Side-chain replacements in a minibinder against a phosphoribosyl transferase domain protein

The target was a bacterial phosphoribosyl transferase domain protein. Its site combined a largely hydrophobic surface of helices and strands with loops bearing polar and charged side chains.

Target sequence: MFEIKKNEKIEKLIAITKSDSGISGPELAKAHVELGMALGEQIKERFSHDTTVVAVLRGGIFMAMGLYYALGCRFELYNPKTDKFIRPNTENVILVDSVINTGKTIERIYGPDINVACCVINENAVEKFKDRLYTVRVSKNSYVGSNTKVQKGNRGPDTTMRLFNQI

Starting minibinder, 68 residues: SEEEDRRDDRIIRALIRMFLRLLNAGISADDIEKALREYAASQGLNEKSAEIMDGLIDGLIRFARKVQ

Folding the sequences together gives this model.
């Protein structure tokens, strides 16, 4: 697993993305783009231009754009509700989502030559991806996203709903 | 409804693809924004879907302004 090397700027961006920040919409989207760019700058030596960043819709869009920009590679979309996954015809593939709790959605399409990037992953899902995981942070508690605005314990506002002003 | 979800999915994909195509062609963020908002407006969206598309467009345009 690769975890982003943190500095003051990255820590401020991470704070914006956390569910208790109260931040949503374009400001949250911008933070995800900037974290995707920062992650991409730190891992770009591992990936050639013969790489496809695949945004897992909808939550993964903004982080994927940041990663795409930093790597200078190809960009595709994947909607797990409607699509059958077809692996892009590039040497490297990176599936990008914002939050990975159980990893079940990614696991259905994950394979030997597929990498995963995210803003946050639950520590119990890390083993599913091992050395092909690239994350901004790891969460010790499993998070339950919902339509609530207030975080209580491990239950709080869904990141995708926050991103799109749905809560 | 499932039909509204399919419609929203198609529009989201169209907006992202339009955005990337225009950005890579060197079109200014202001002109990209105009094109994306006109496309979304042409779709006759209900209030919930319109809010989703507005949020998406806002984020896409913030990205464009950062990279141009």
């Amino acid at each position: 697993m690769f975890e982003i090397k943190k500095n003051e700027k990255i820590e401020k961006l991470i704070a914006i993305t956390k569910s208790d920040s109260g931040i949503s919409g374009p400001e949250l989207a911008k933070a995800h783009v900037e974290l995707g760019m920062a992650l991409g700058e730190q891992i770009k030596e591992r990936f050639s231009h013969d790489t496809t960043v695949v945004a897992v819709l909808r939550g993964g869009i903004f982080m994927a754009m940041g990663l795409y920009y930093a790597l200078g590679c190809r960009f595709e979309l994947y909607n797990p509700k409607t699509d059958k996954f077809i692996r892009p015809n590039t040497e490297n593939v990176i599936l990008v989502d914002s939050v990975i709790n159980t990893g079940k959605t990614i696991e259905r399409i994950y394979g030997p030559d597929i990498n995963v990037a995210c803003c946050v992953i639950n520590e119990n899902a890390v083993e599913k991806f091992k050395d092909r995981l690239y994350t901004v942070r790891v969460s010790k508690n499993s998070y339950v996203g919902s339509n609530t605005k207030v975080q209580k314990g491990n239950r709080g506002p869904d990141t995708t709903m926050r991103l799109f002003n749905q809560i | 409804s499932e039909e509204e979800d399919r419609r929203d999915d198609r529009i989201i994909r169209a907006l992202i693809r339009m955005f990337l195509r225009l950005l890579n062609a060197g079109i200014s963020a202001d002109d990209i924004e105009k094109a994306l908002r006109e496309y979304a407006a042409s779709q006759g969206l209900n209030e919930k879907s319109a809010e989703i598309m507005d949020g998406l467009i806002d984020g896409l345009i913030r990205f464009a302004r950062k990279v141009q």

All structures and binding outcomes here were computed, and none was measured. Each round made one replacement in the parent sequence, meaning the best design up to that point.

1. Arg62Phe was likely a large improvement in predicted binding. The starting design could not be placed reliably on the target, whereas this variant rested its new ring, in helix 3, against target Lys30. Removing a positive charge near that lysine may have helped, as may the added packing. The variant became the parent sequence.

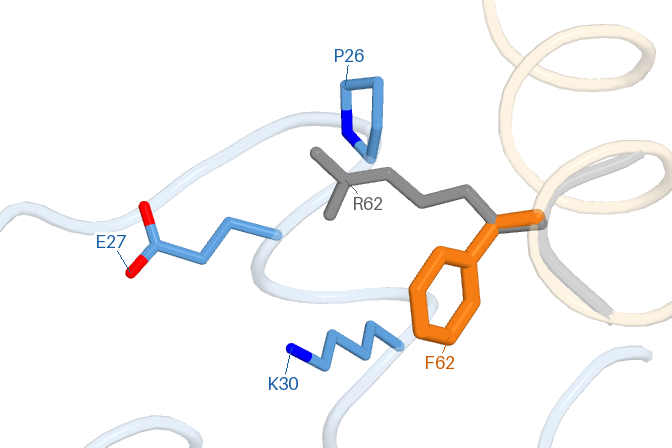
Arg62Phe, with the old side chain in gray, the new one in orange, and target Pro26, Glu27 and Lys30 in blue. Dashes in these pictures mark polar contacts in a single prediction; some don't hold up in repeat predictions, and the text doesn't count them.

2. The predicted effect of Leu56Ala on affinity was strongly detrimental. In helix 3, leucine had touched target Ile61 and Phe164, but alanine reached only Phe164. A lone methyl group probably left this hydrophobic patch underfilled.

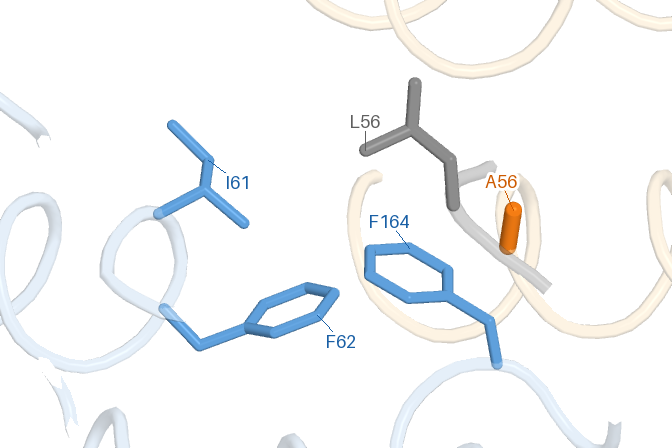
Leu56Ala beside target Ile61, Phe62 and Phe164.

3. Ile16Met was modelled as a large regression from the parent sequence. This helix 1 position kept target Ile61 and Leu77 and added Met65 and Phe75, while binder Phe63 lost target Met37. The longer, more flexible chain may have disturbed the fit elsewhere despite reaching new partners.

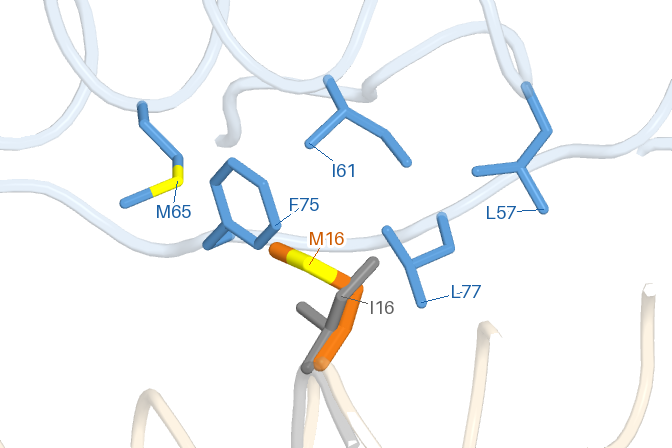
Ile16Met among target Ile61, Met65, Phe75 and Leu77.

4. Leu56Phe was likely a major setback for predicted binding. The ring retained leucine's contacts with target Ile61 and Phe164 and also met target Phe62. Since shrinking this residue had hurt too, size and shape seemed to matter beyond hydrophobicity alone.

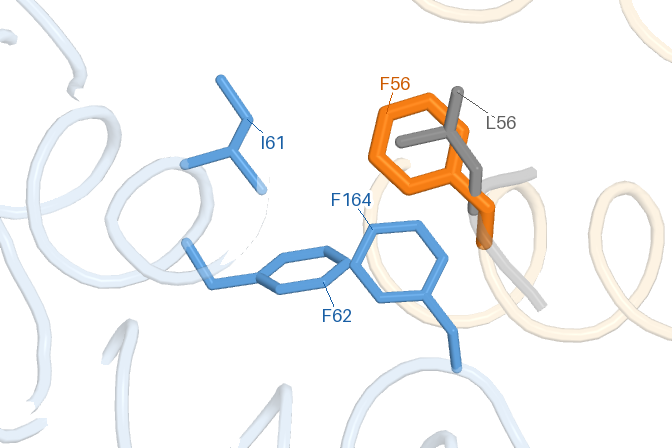
Leu56Phe beside target Ile61, Phe62 and Phe164.

5. No effect on affinity was expected from Asp9Glu. Both acids hydrogen-bonded from helix 1 to target Asn79. Glutamate also lay against that residue but approached the like charge of target Asp83, while binder Leu56 and Phe63 lost target Ile61 and Met37, respectively. Gains and losses may have cancelled, and aspartate stayed.

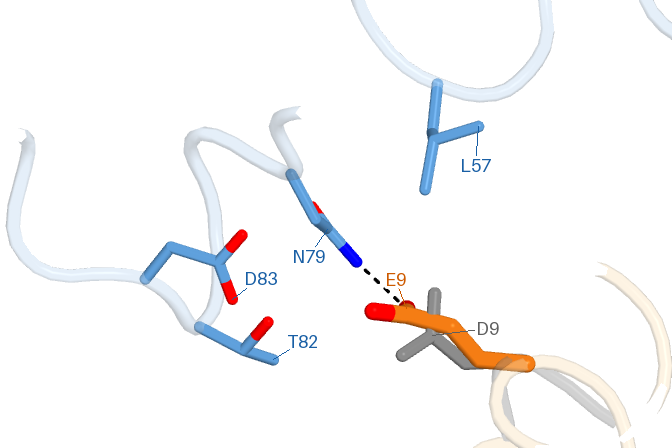
Asp9Glu near target Asn79 and Asp83.

6. Asp9Ser was computed to be a steep regression from the parent sequence. The hydrogen bond to target Asn79 survived, binder Arg17 gained a salt bridge to target Glu76, and binder Arg13 lost target Leu57. Compared with glutamate, serine suggested that position 9 needed a negative charge as well as a hydrogen bond.

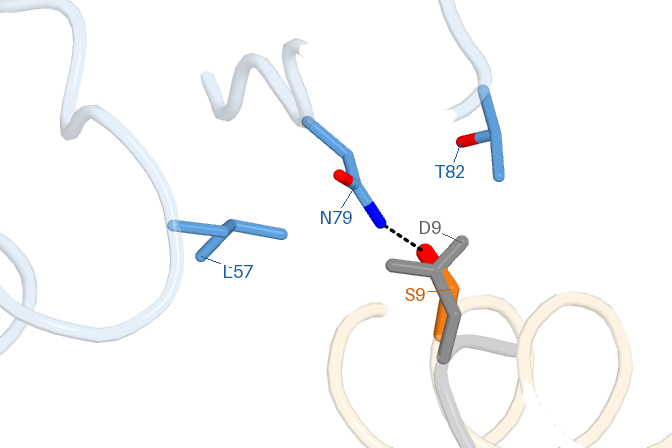
Asp9Ser near target Leu57, Asn79 and Thr82.

7. Asp58Gln was likely an improvement in predicted binding. Either side chain leaned from helix 3 onto target Pro26, but binder Phe62 now also reached target Glu34. A neutral amide may have let the helix settle more comfortably than a carboxylate did. This replacement was carried forward.

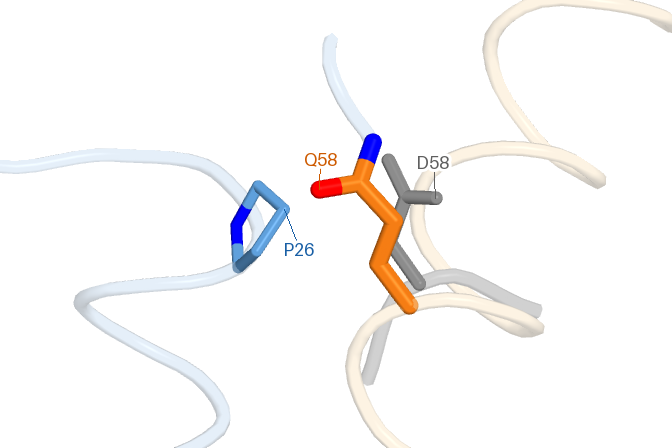
Asp58Gln next to target Pro26.

8. The expected effect of Leu56Tyr on affinity was strongly detrimental. In this parent, leucine contacted target Phe62 and Phe164, whereas tyrosine met Ile61 and Phe164. Binder Ile12 also lost target Arg58, and binder Phe63 lost target Met37. Again, an aromatic ring appeared too bulky or rigid here.

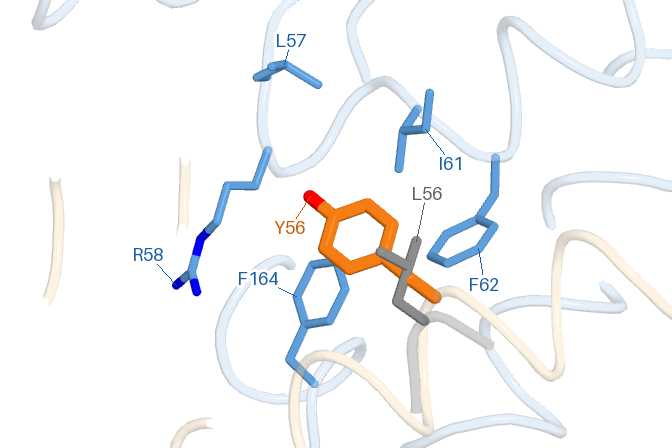
Leu56Tyr among target Arg58, Ile61, Phe62 and Phe164.

9. Asp9Thr was a predicted regression from the parent sequence. Aspartate's hydrogen bond to target Asn79 disappeared, and threonine only grazed that residue and target Leu57. Like serine, it lacked the negative charge, the likeliest shared reason for their decline.

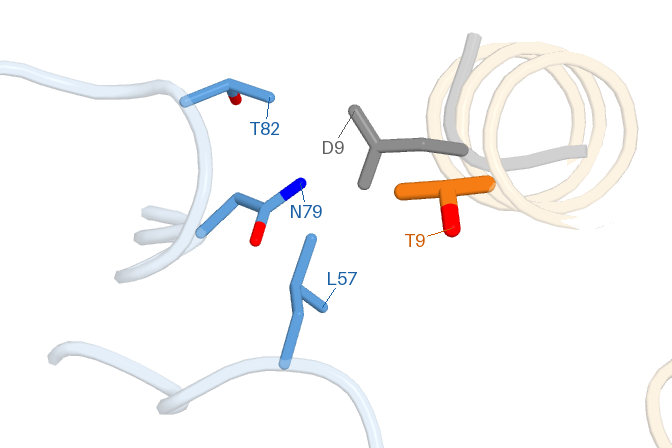
Asp9Thr near target Leu57, Asn79 and Thr82.

10. Arg13Glu was likely a wash for predicted binding. In helix 1, a salt bridge to target Asp83 gave way to neighbouring like charges, while packing against target Leu57 and Leu77 persisted. New contacts from binder Arg6 to target Thr82 and binder Arg17 to target Leu77 may have compensated, or the bridge was worth little.

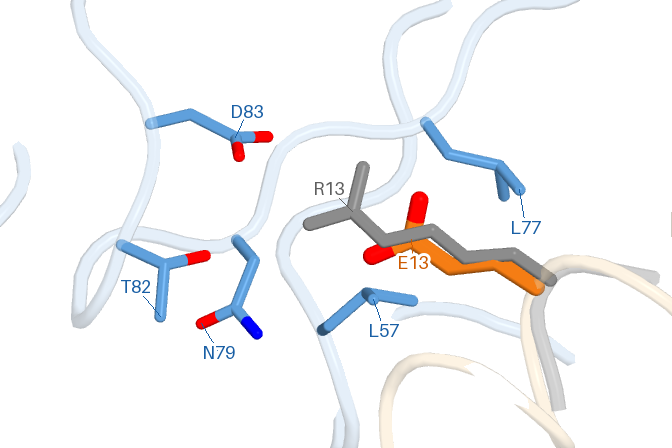
Arg13Glu with target Leu57, Leu77, Thr82 and Asp83.

11. No effect on affinity was predicted for Arg13Met. Methionine gave up the bridge to target Asp83 but still covered target Leu57 and Leu77. Binder Asp5 gained a backbone hydrogen bond to target Arg58, and binder Arg17 reached target Leu77. The positive charge again looked dispensable.

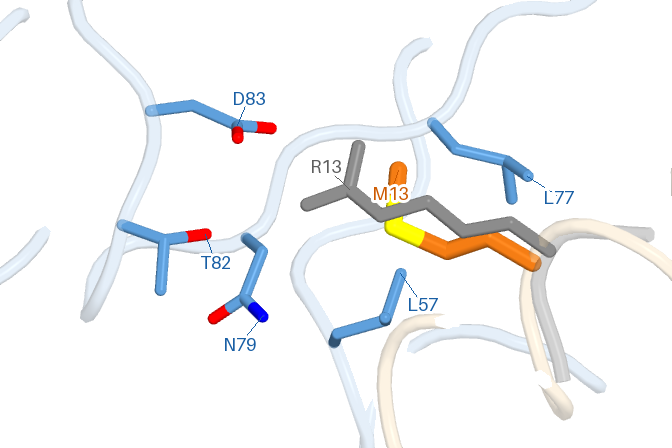
Arg13Met with target Leu57, Leu77 and Asp83.

12. Phe62Asp brought essentially no predicted change from the parent sequence. Phenylalanine had lain across target Lys30, Val33 and Glu34, while aspartate merely brushed target Pro26, and binder Phe63 lost target Met37. That such losses cost so little suggested that the first round's gain came mainly from removing arginine. Phenylalanine was retained.

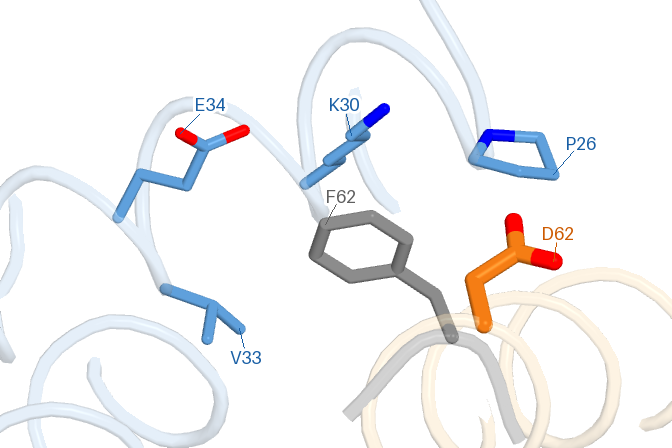
Phe62Asp with target Pro26, Lys30, Val33 and Glu34.

13. Val67Ile was likely neutral for modelled binding. Near the end of helix 3, both branched side chains rested on target Tyr69, and the extra carbon found no new partner.

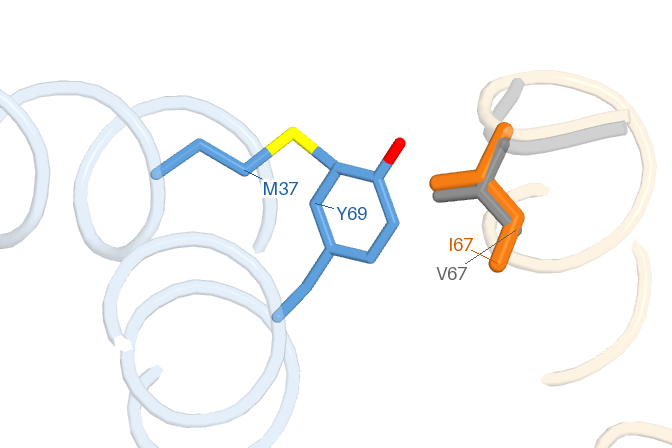
Val67Ile near target Met37 and Tyr69.

14. Ile52Leu had no expected effect on affinity. This helix 3 residue kept target Phe164 and let go of target Gln166. Either isomer apparently supplied enough hydrophobic surface for the aromatic ring.

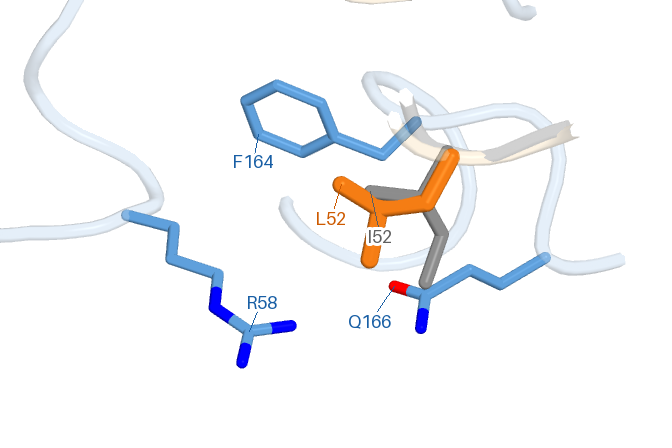
Ile52Leu near target Arg58, Phe164 and Gln166.

15. Arg13Thr was modelled as level with the parent sequence. Threonine held target Leu77 but lost both target Leu57 and the bridge to Asp83. Contact with Leu77 was the feature common to every residue tried here, and arginine remained in place.

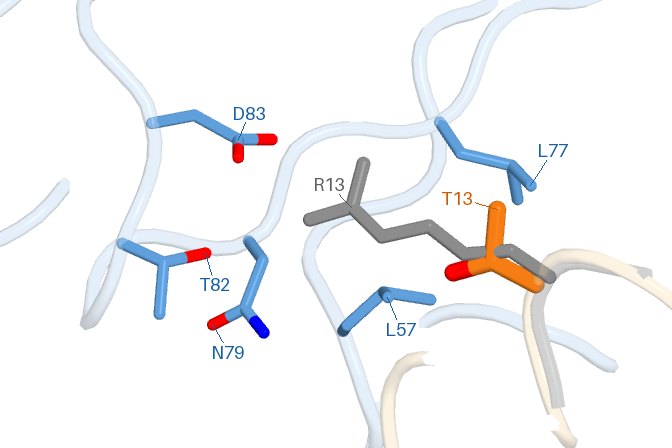
Arg13Thr with target Leu57, Leu77 and Asp83.

16. Gln58Trp was likely a setback for predicted binding. Tryptophan sat against target Pro26 just as glutamine had, gaining no partner for its bulk. The contacts did not explain the decline.

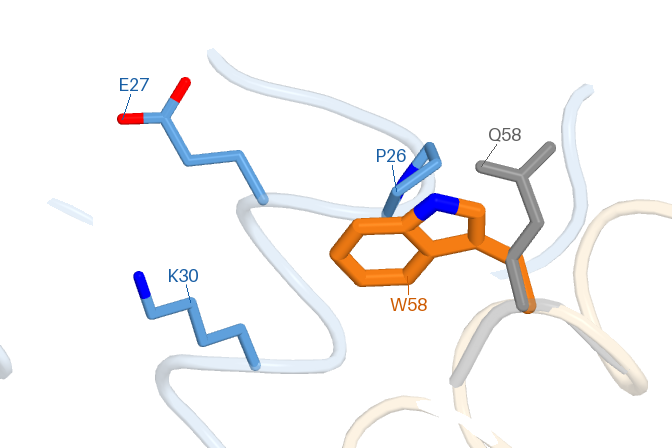
Gln58Trp near target Pro26, Glu27 and Lys30.

17. The predicted effect of Gly55Val on affinity was beneficial. Glycine, in helix 3, had only skimmed target Pro26, Phe62 and Asn165, whereas valine nestled against target Gly25, Pro26 and Phe164. Binder Glu51 gained packing and a hydrogen bond with target Asn165, although binder Leu56 lost target Phe164. Valine plausibly filled an empty space and made the backbone less flexible. It joined the parent sequence.

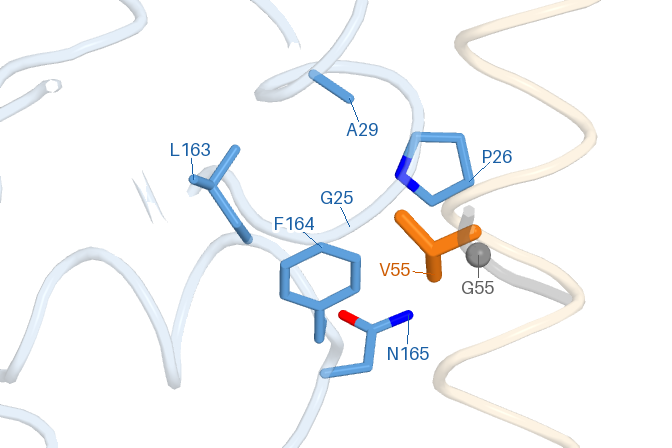
Gly55Val among target Gly25, Pro26, Phe164 and Asn165.

18. Leu56Met gave no appreciable computed change from the parent sequence. Methionine kept target Ile61 and Phe62 and added Phe164, while binder Asp5 formed a salt bridge with target Arg58. A flexible chain of roughly leucine's volume seemed to fit where rings had not, though those were tried in earlier parents. Leucine stayed.

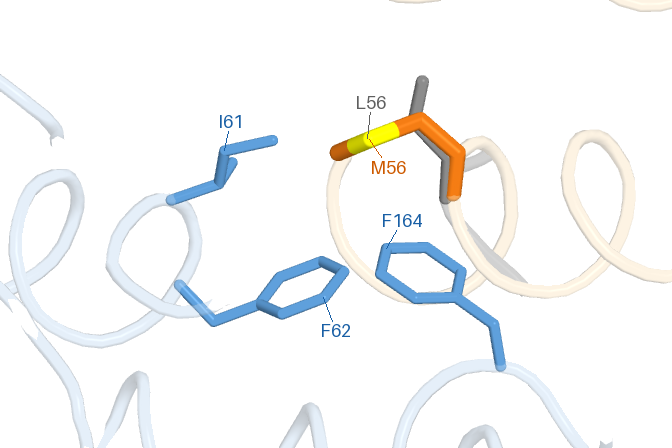
Leu56Met beside target Ile61, Phe62 and Phe164.

19. Gly59Val was likely a wash for predicted binding. This helix 3 glycine had scarcely reached target Val33 and Phe62, while valine engaged target Pro26, Ala29, Lys30 and Phe62. However, binder Phe19, Leu56 and Phe63 lost target Met65, Ile61 and Val33, respectively. Filling this space apparently loosened the packing elsewhere, and glycine was kept.

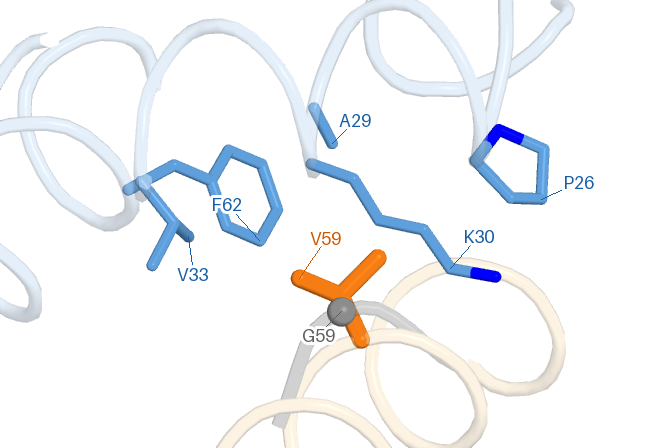
Gly59Val among target Pro26, Ala29, Lys30, Val33 and Phe62.

The best design overall was Gly55Val+Asp58Gln+Arg62Phe. It was predicted to bind far better than the start, and its interface was modelled with confidence.

Final sequence: SEEEDRRDDRIIRALIRMFLRLLNAGISADDIEKALREYAASQGLNEKSAEIMDVLIQGLIFFARKVQ

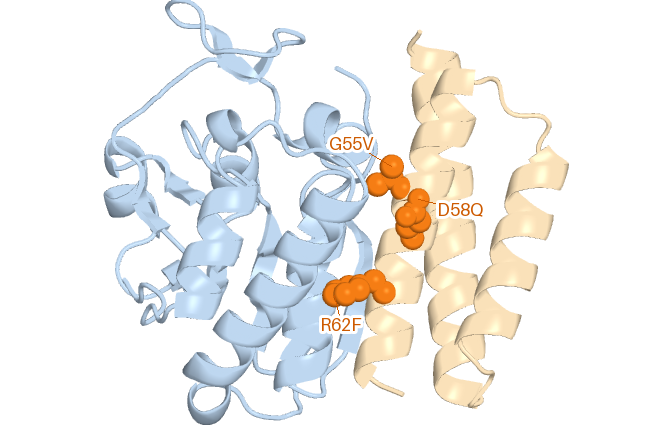
The final complex, with the target in pale blue, the binder in pale orange, and the side chains that differ from the start as orange spheres.

The predictions favored a binder that covered the target's hydrophobic surface with helices 1 and 3. From helix 1, Ile16 met target Ile61 and Leu77, Phe19 met target Met65, and Leu20 met target Tyr68 and Phe75. From helix 3, Leu56 met target Ile61 and Phe62, Leu60 met target Met65, and Phe63 spanned target Val33, Met37, Met65, Tyr68 and Tyr69. Among the polar contacts, binder Asp9 paired with target Arg58 and Asn79, and binder Lys66 with target Glu34. Binder positions 19, 20, 60, 63 and 66 were never varied, so their preferences remained untested.

Where alternatives were compared, the predictions favored an acid at binder position 9, isoleucine over methionine at 16, valine over glycine at 55, leucine or methionine at 56, and glutamine at 58. They disfavored serine or threonine at 9, alanine or an aromatic ring at 56, aspartate or tryptophan at 58, and arginine at 62, where phenylalanine and aspartate served about equally. Positions 13, 52, 59 and 67 tolerated the replacements tried. Overall, suitable size and charge at each position were better guides to predicted binding than added contacts alone.